# Editing a minibinder against ribosomal protein uL24

A lone phenylalanine stands among the many arginines of this site on large ribosomal subunit protein uL24, from a Planctomycetota bacterium. The structures here are predicted, and every binding outcome is inferred from them, not measured.

Target sequence: MTIKSQKAKIHEGRPPKCHIRTGDSVVLLTGPKDRRGQTGTVIRVFPRRQRALVEGPCSAVDTRHVKANPQANVEGGRVTRLRTIHISNLALLDPETGKPTRVRRERNDDGKVVRVSKKSGHRFEVQ

Starting 63-residue minibinder: DEELIEYLRNNPEESMKRLKRLFGIDIYDLDDDYVFVVEYKSGIKAYFYYDGDRVRADVRRLN

Each mutant is compared with the parent sequence, the best design so far. Residues belong to the binder unless marked as the target's.

## 1. E39K

Glu39, on strand 1, forms a salt bridge with target Arg78. Is predicted binding diminished in the E39K mutant?

No, it is undiminished, and the parent sequence stays. Lys39 puts a like charge near target Arg78 but makes a backbone hydrogen bond with target Glu75, which may compensate.

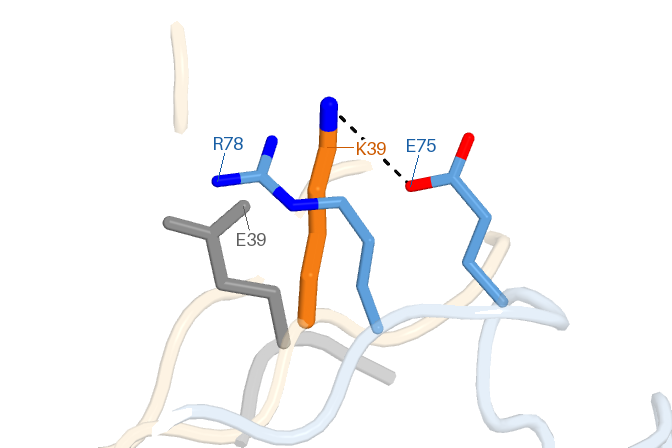
E39K beside target Glu75 and Arg78, with the old side chain gray, the new orange and target residues blue. Throughout, dashed lines are the polar contacts of just the one model drawn; the description keeps to bonds found in a majority of the models.

## 2. L4H+Y47L

Leu4, in helix 1, grazes target Asn73; Tyr47, on strand 2, rests against target Ile43 and Leu53. With L4H+Y47L, is modelled binding tightened or loosened?

Tightened, by the look of it, and both edits are kept. His4 hydrogen-bonds to target Glu75, Leu47 meets target Arg44, and Lys41 gains backbone pairing with target Gly76. Histidine plausibly suits its acidic neighbor, though neither edit is tested alone.

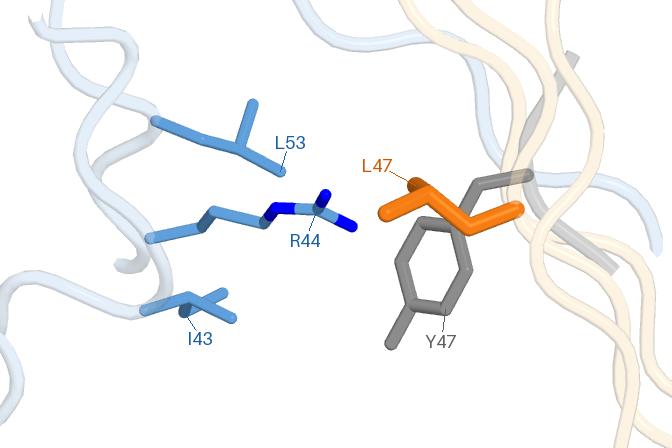
Y47L with target Ile43, Arg44 and Leu53.

## 3. D33G+Y34L+K41E

Loop residue Asp33 forms salt bridges with target Arg49, Arg51 and Arg83. Tyr34, on strand 1, lies against target Arg81 and Arg83, and loop residue Lys41 pairs with target Gly76. Would you agree that D33G+Y34L+K41E is a better predicted binder?

Disagree; it is about equal, and is not kept. Gly33 loses the bridges and Leu34 touches only target Arg81. Backbone bonds survive at 33 and 41, perhaps mattering more than charge.

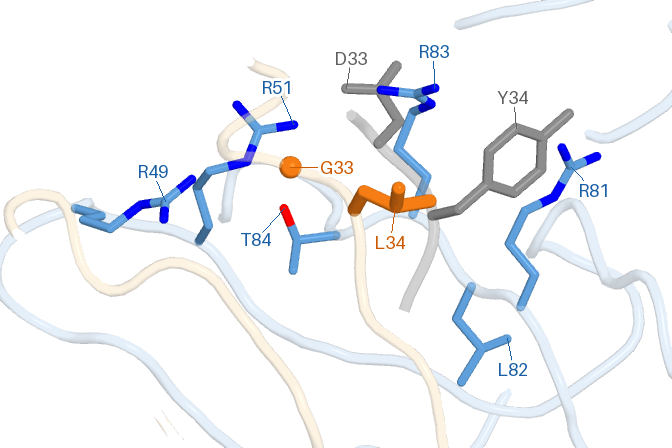
D33G+Y34L with target Arg49, Arg51, Arg81 and Arg83.

## 4. D32P

The backbone of loop residue Asp32 hydrogen-bonds to target Arg49. Where does D32P land relative to the parent sequence?

On par in the prediction, so nothing changes. Pro32 keeps that bond, which apparently needs no acidic side chain.

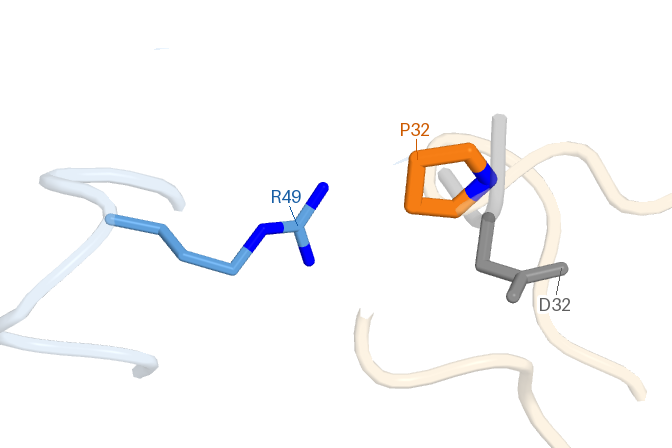
D32P with target Arg49.

## 5. V35A

Val35, on strand 1, touches target Leu53 and pairs with the backbone of target Leu82. If V35A is introduced, is binding predicted to drop?

No, it is predicted to rise, and the edit is kept. Ala35 holds both contacts, while Leu22 reaches target Arg64 and Asp32 settles against target Arg49. A smaller side chain may let the chains fit together more comfortably.

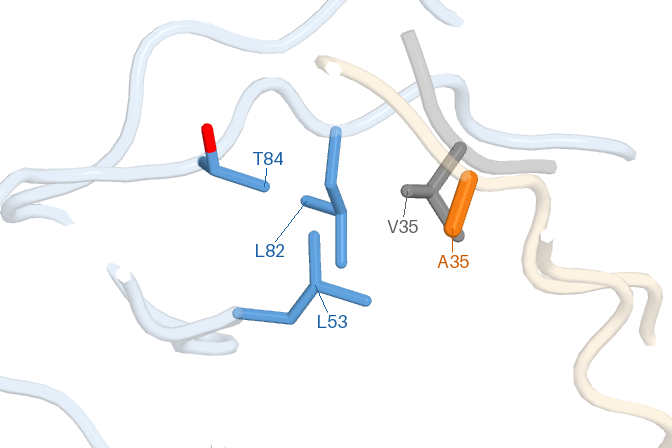
V35A with target Leu53, Leu82 and Thr84.

## 6. H4L+A35V+K41D

His4 leans on target Glu75, Ala35 touches target Leu53, and Lys41 pairs with target Gly76. Does H4L+A35V+K41D render the binder less effective?

Yes, it is predicted to be less effective, and is dropped. Leu4 hardly reaches target Glu75. Val35 adds target Phe46, but the packing just gained by Leu22 and Asp32 disappears. Lost polarity at 4 or added bulk at 35 could be responsible.

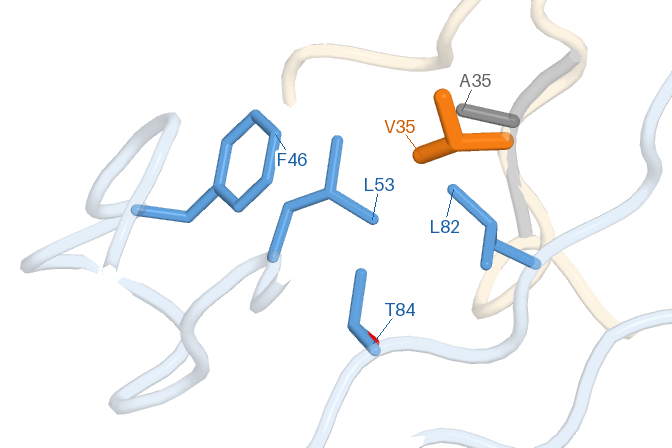
A35V with target Phe46, Leu53 and Leu82.

## 7. L30S+E39D+D58W

Loop residue Leu30 has no lasting target contact. Glu39 forms a salt bridge with target Arg78, as does Asp58, on strand 3, with target Arg44. Is predicted binding diminished in L30S+E39D+D58W?

No, it is undiminished, and the parent sequence stays. Both bridges go, but Asp39 retains its backbone pairing and Trp58 meets target Ile43, possibly offsetting the loss.

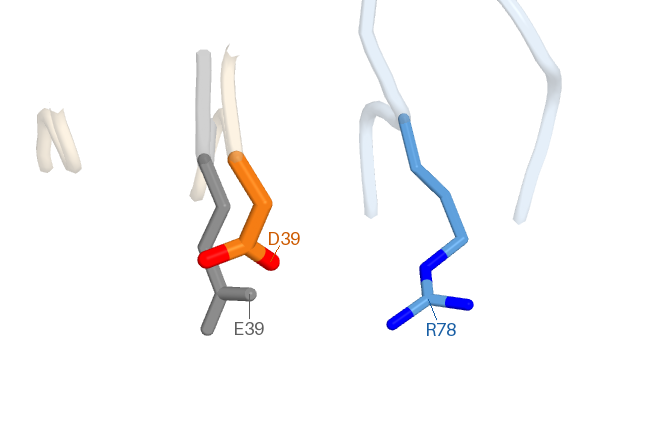
E39D with target Arg78.

## 8. L30P+A35V+L47Y

Leu30 lies off the interface, Ala35 touches target Leu53, and Leu47 touches target Ile43. With L30P+A35V+L47Y, is modelled binding tightened or loosened?

Loosened, it seems, so the edits are discarded. Val35 keeps alanine's contacts, Tyr47 only brushes target Glu55, and Asp32 lets go of target Arg49. Valine's bulk or proline's rigidity may disturb the loop.

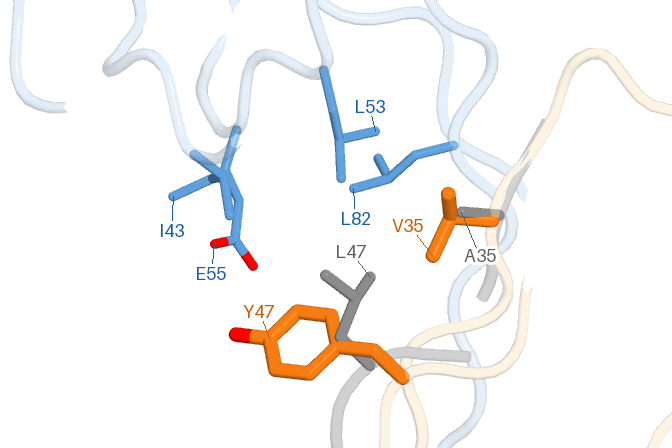
A35V+L47Y with target Ile43, Leu53, Glu55 and Leu82.

## 9. E13A

Glu13, in helix 2, makes no consistent target contact. Would you agree that E13A is a better predicted binder?

Disagree; it is about equal, and is not kept. Ala13 is likewise unengaged, which probably explains the tie.

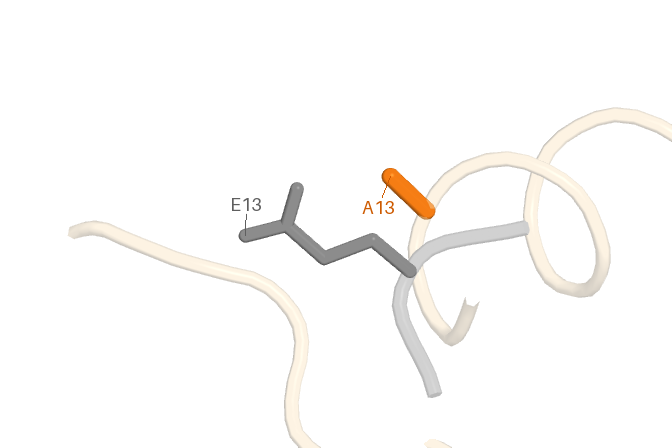
E13A, with no target residue near enough to draw.

## 10. A35V+K41E

Ala35 sits against target Leu53, and Lys41 pairs with target Gly76. Where does A35V+K41E land relative to the parent sequence?

Below it in the prediction, and it is dropped. Both backbone pairings persist and Val35 adds target Phe46, but Asp33 loses a hydrogen bond to target Thr84. Valine is the likelier cause, since it reverses an edit that helps alone.

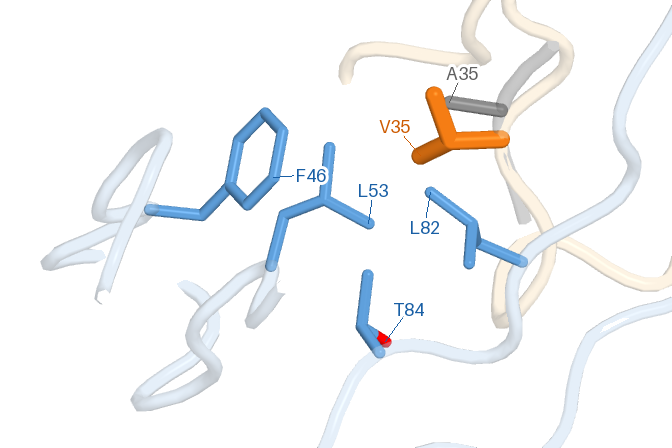
A35V with target Phe46, Leu53 and Thr84.

## 11. I25L+D32P+Y34L

Loop residue Ile25 skims target Arg81, Asp32 now has a salt bridge to target Arg49, and Tyr34 lies against target Arg81 and Arg83. If I25L+D32P+Y34L is introduced, is binding predicted to drop?

No, it is predicted to rise, and all three are kept. Leu25 still skims target Arg81, Leu34 rests on it, and Pro32 holds target Arg49. Asp31 and Asp33 gain salt bridges to target Arg83 and Arg49, respectively. The combination may position the acidic loop better, although D32P alone is neutral in an earlier parent sequence.

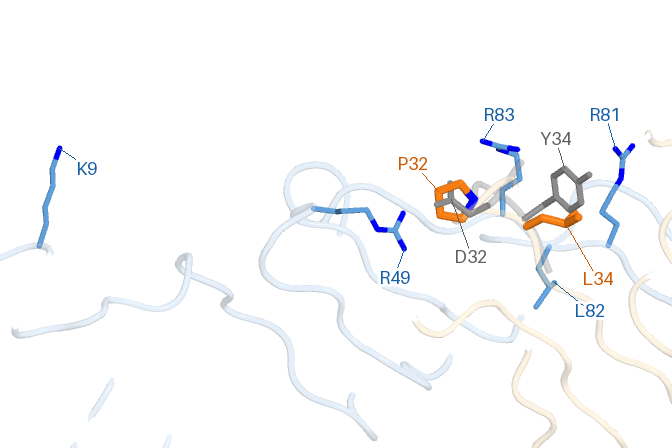
D32P+Y34L with target Arg49, Arg81 and Arg83.

## 12. L22D+L34Y+F36D

Leu22, in helix 2, touches target Val79; Leu34 touches target Arg81; Phe36, on strand 1, covers both. Does L22D+L34Y+F36D render the binder less effective?

Yes, predicted binding weakens, and the parent sequence stays. Asp22 meets target Val74, Tyr34 regains target Arg83, and Asp36 bridges to target Arg81. Positions 19, 22 and 36 all lose target Val79, suggesting that a salt bridge cannot replace this hydrophobic cover.

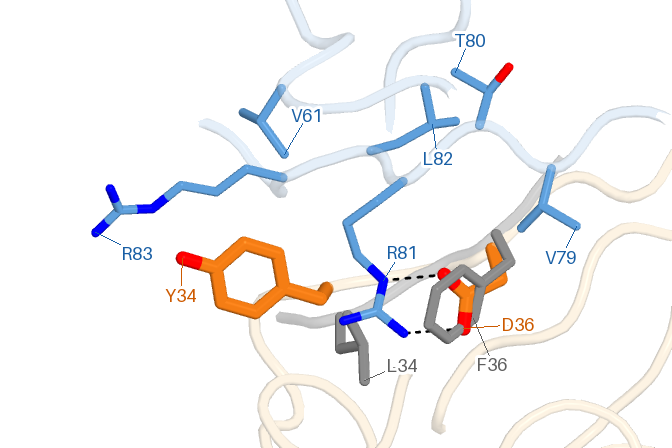
L34Y+F36D with target Val79, Arg81 and Arg83.

## 13. H4F+A35V+R56V

His4 hydrogen-bonds to target Glu75, Ala35 nestles against target Leu53 and Leu82, and Arg56, on strand 3, lies near the like-charged target Arg44. Is predicted binding diminished in H4F+A35V+R56V?

Yes, diminished, so none is kept. Val56 removes the charge conflict, but Phe4 touches target Glu75 without a hydrogen bond, and Val35 loses packing against target Leu82. These losses may outweigh the relief.

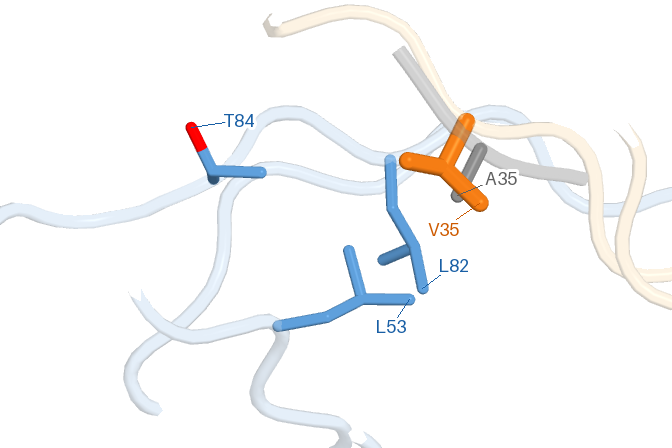
A35V with target Leu53, Leu82 and Thr84.

## 14. F23E+A35L+Y49M

Phe23, in helix 2, spans target Asp62, Arg64, Val79 and Arg81. Ala35 touches target Leu53 and Leu82; Tyr49, on strand 2, touches target Arg44 and Leu53. With F23E+A35L+Y49M, is modelled binding tightened or loosened?

Greatly loosened, by the look of it, and the mutant is dropped. Glu23 reaches only target Val66, Leu35 stops packing against target Leu82, and Met49 lies on target Arg44 and Phe46. Losing the broad aromatic contact at 23 probably hurts, perhaps alongside crowding at 35.

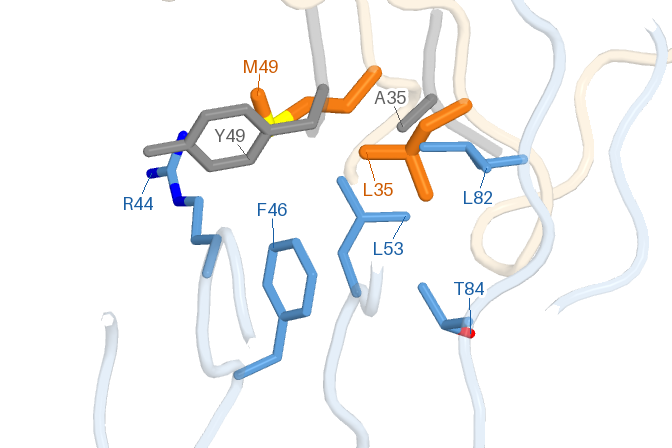
A35L+Y49M with target Arg44, Phe46, Leu53 and Leu82.

## 15. L19N+A35V+R56V

Leu19, in helix 2, covers target Val79, Ala35 touches target Leu53 and Leu82, and Arg56 neighbors target Arg44. Would you agree that L19N+A35V+R56V is a better predicted binder?

Disagree; it is predicted to bind far worse, and is discarded. Asn19 and Val56 lack stable contacts, the binder shifts, and Leu22 also leaves target Val79. Mutant 13 shares two of these edits and suffers less, which points toward the polar side chain at 19.

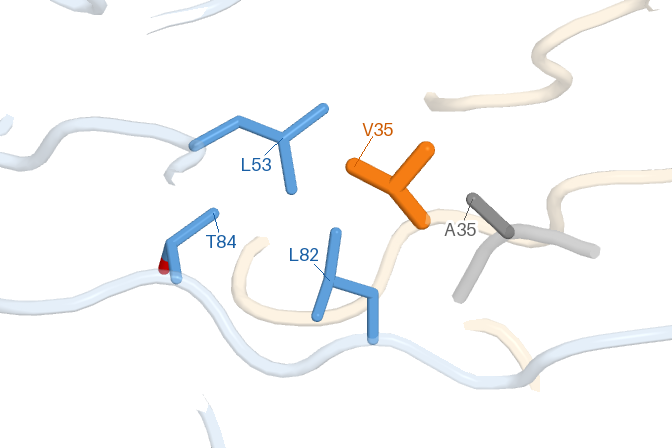
A35V with target Leu53, Leu82 and Thr84.

## 16. Y28D+K41D+L47Y

Loop residue Tyr28 has no regular target partner, Lys41 pairs with target Gly76, and Leu47 touches target Ile43 and Leu53. Where does Y28D+K41D+L47Y land relative to the parent sequence?

Above it in the prediction, and all three are kept. Tyr47 hydrogen-bonds to target Glu55, Asp41 adds packing against target Gly76, and Asp28 stays free. That hydrogen bond, absent with Tyr47 in the start and mutant 8, may help, as may extra negative charge facing a basic target.

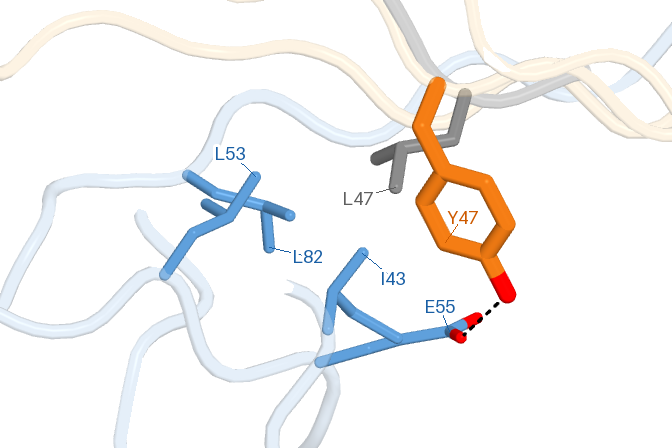
L47Y with target Ile43, Leu53 and Glu55.

## 17. V38Q+E39D+D58I

Val38, on strand 1, touches target Val79, Glu39 bridges to target Arg78, and Asp58 grazes target Ile43. If V38Q+E39D+D58I is introduced, is binding predicted to drop?

No, it is predicted to stay level, and the parent sequence stays. Gln38 and Ile58 keep the same contacts. Asp39 loses the salt bridge but retains backbone pairing, which seems sufficient.

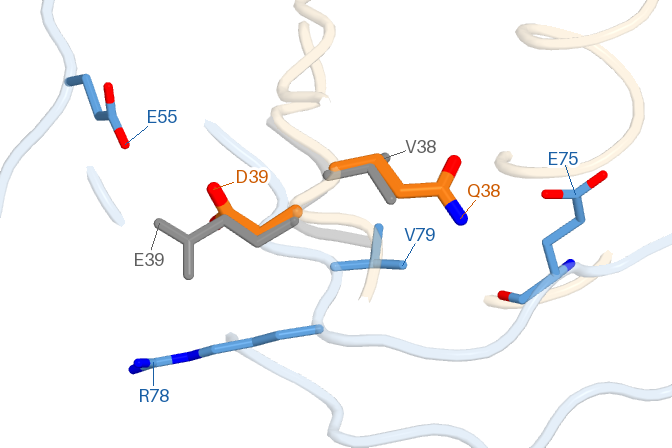
V38Q+E39D with target Glu55, Arg78 and Val79.

## 18. H4F+I27P+A35V

His4 hydrogen-bonds to target Glu75, loop residue Ile27 lacks a stable contact, and Ala35 touches target Leu53. Does H4F+I27P+A35V render the binder less effective?

No, it is predicted to be about equally effective, and is not kept. Phe4 loses the hydrogen bond, Pro27 stays free, and Val35 touches target Leu53 and Leu82. The contacts do not clearly explain why valine is tolerated here.

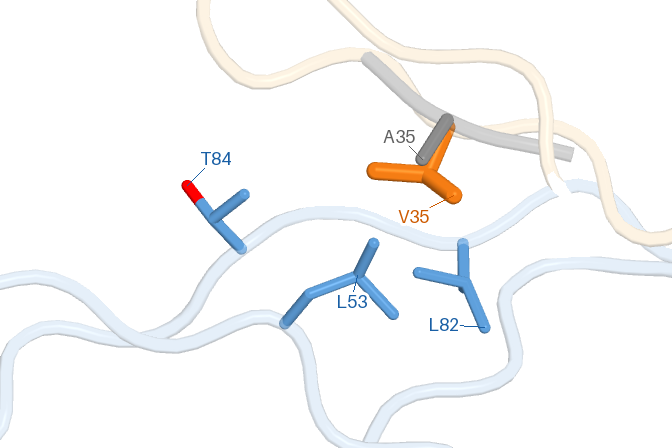
A35V with target Leu53, Leu82 and Thr84.

## What this target wants

The best design is mutant 16, predicted to bind far better than the start. It carries L4H+I25L+Y28D+D32P+Y34L+V35A+K41D.

Final sequence: DEEHIEYLRNNPEESMKRLKRLFGLDIDDLDPDLAFVVEYDSGIKAYFYYDGDRVRADVRRLN

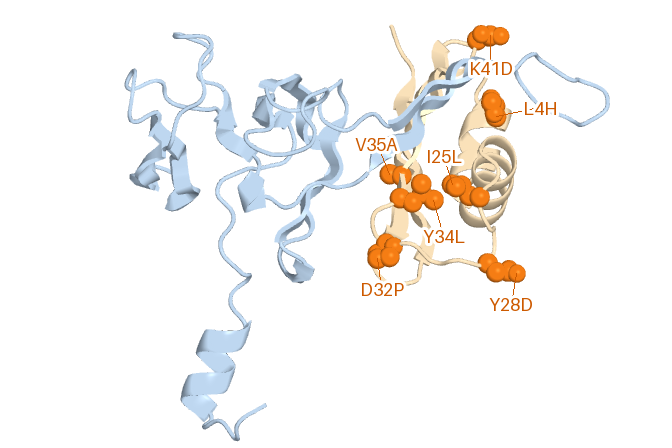
The final complex, with the target pale blue, the binder pale orange and side chains changed from the start as orange spheres.

The predictions favor a strand and flanking loops whose backbone at 33, 35, 37, 39 and 41 pairs with target Thr84, Leu82, Thr80, Arg78 and Gly76. Position 35 prefers small alanine, the only edit that helps alone. Mutants with larger residues there usually fare worse, though valine's cost appears to depend on context.

They also favor hydrophobic Leu19, Leu22, Phe23 and Phe36 over target Val79 and Arg81. Polar or charged replacements are best avoided, as every mutant carrying one loses predicted binding, albeit alongside other edits.

Around this core, the favored design offers hydrogen bonds from His4 and Tyr47 to target Glu75 and Glu55, and an acidic loop to target Arg49, Arg51 and Arg83. Salt bridges at 33, 39 and 58 appear expendable, so adding charge pairs should come second to preserving backbone pairing and hydrophobic packing.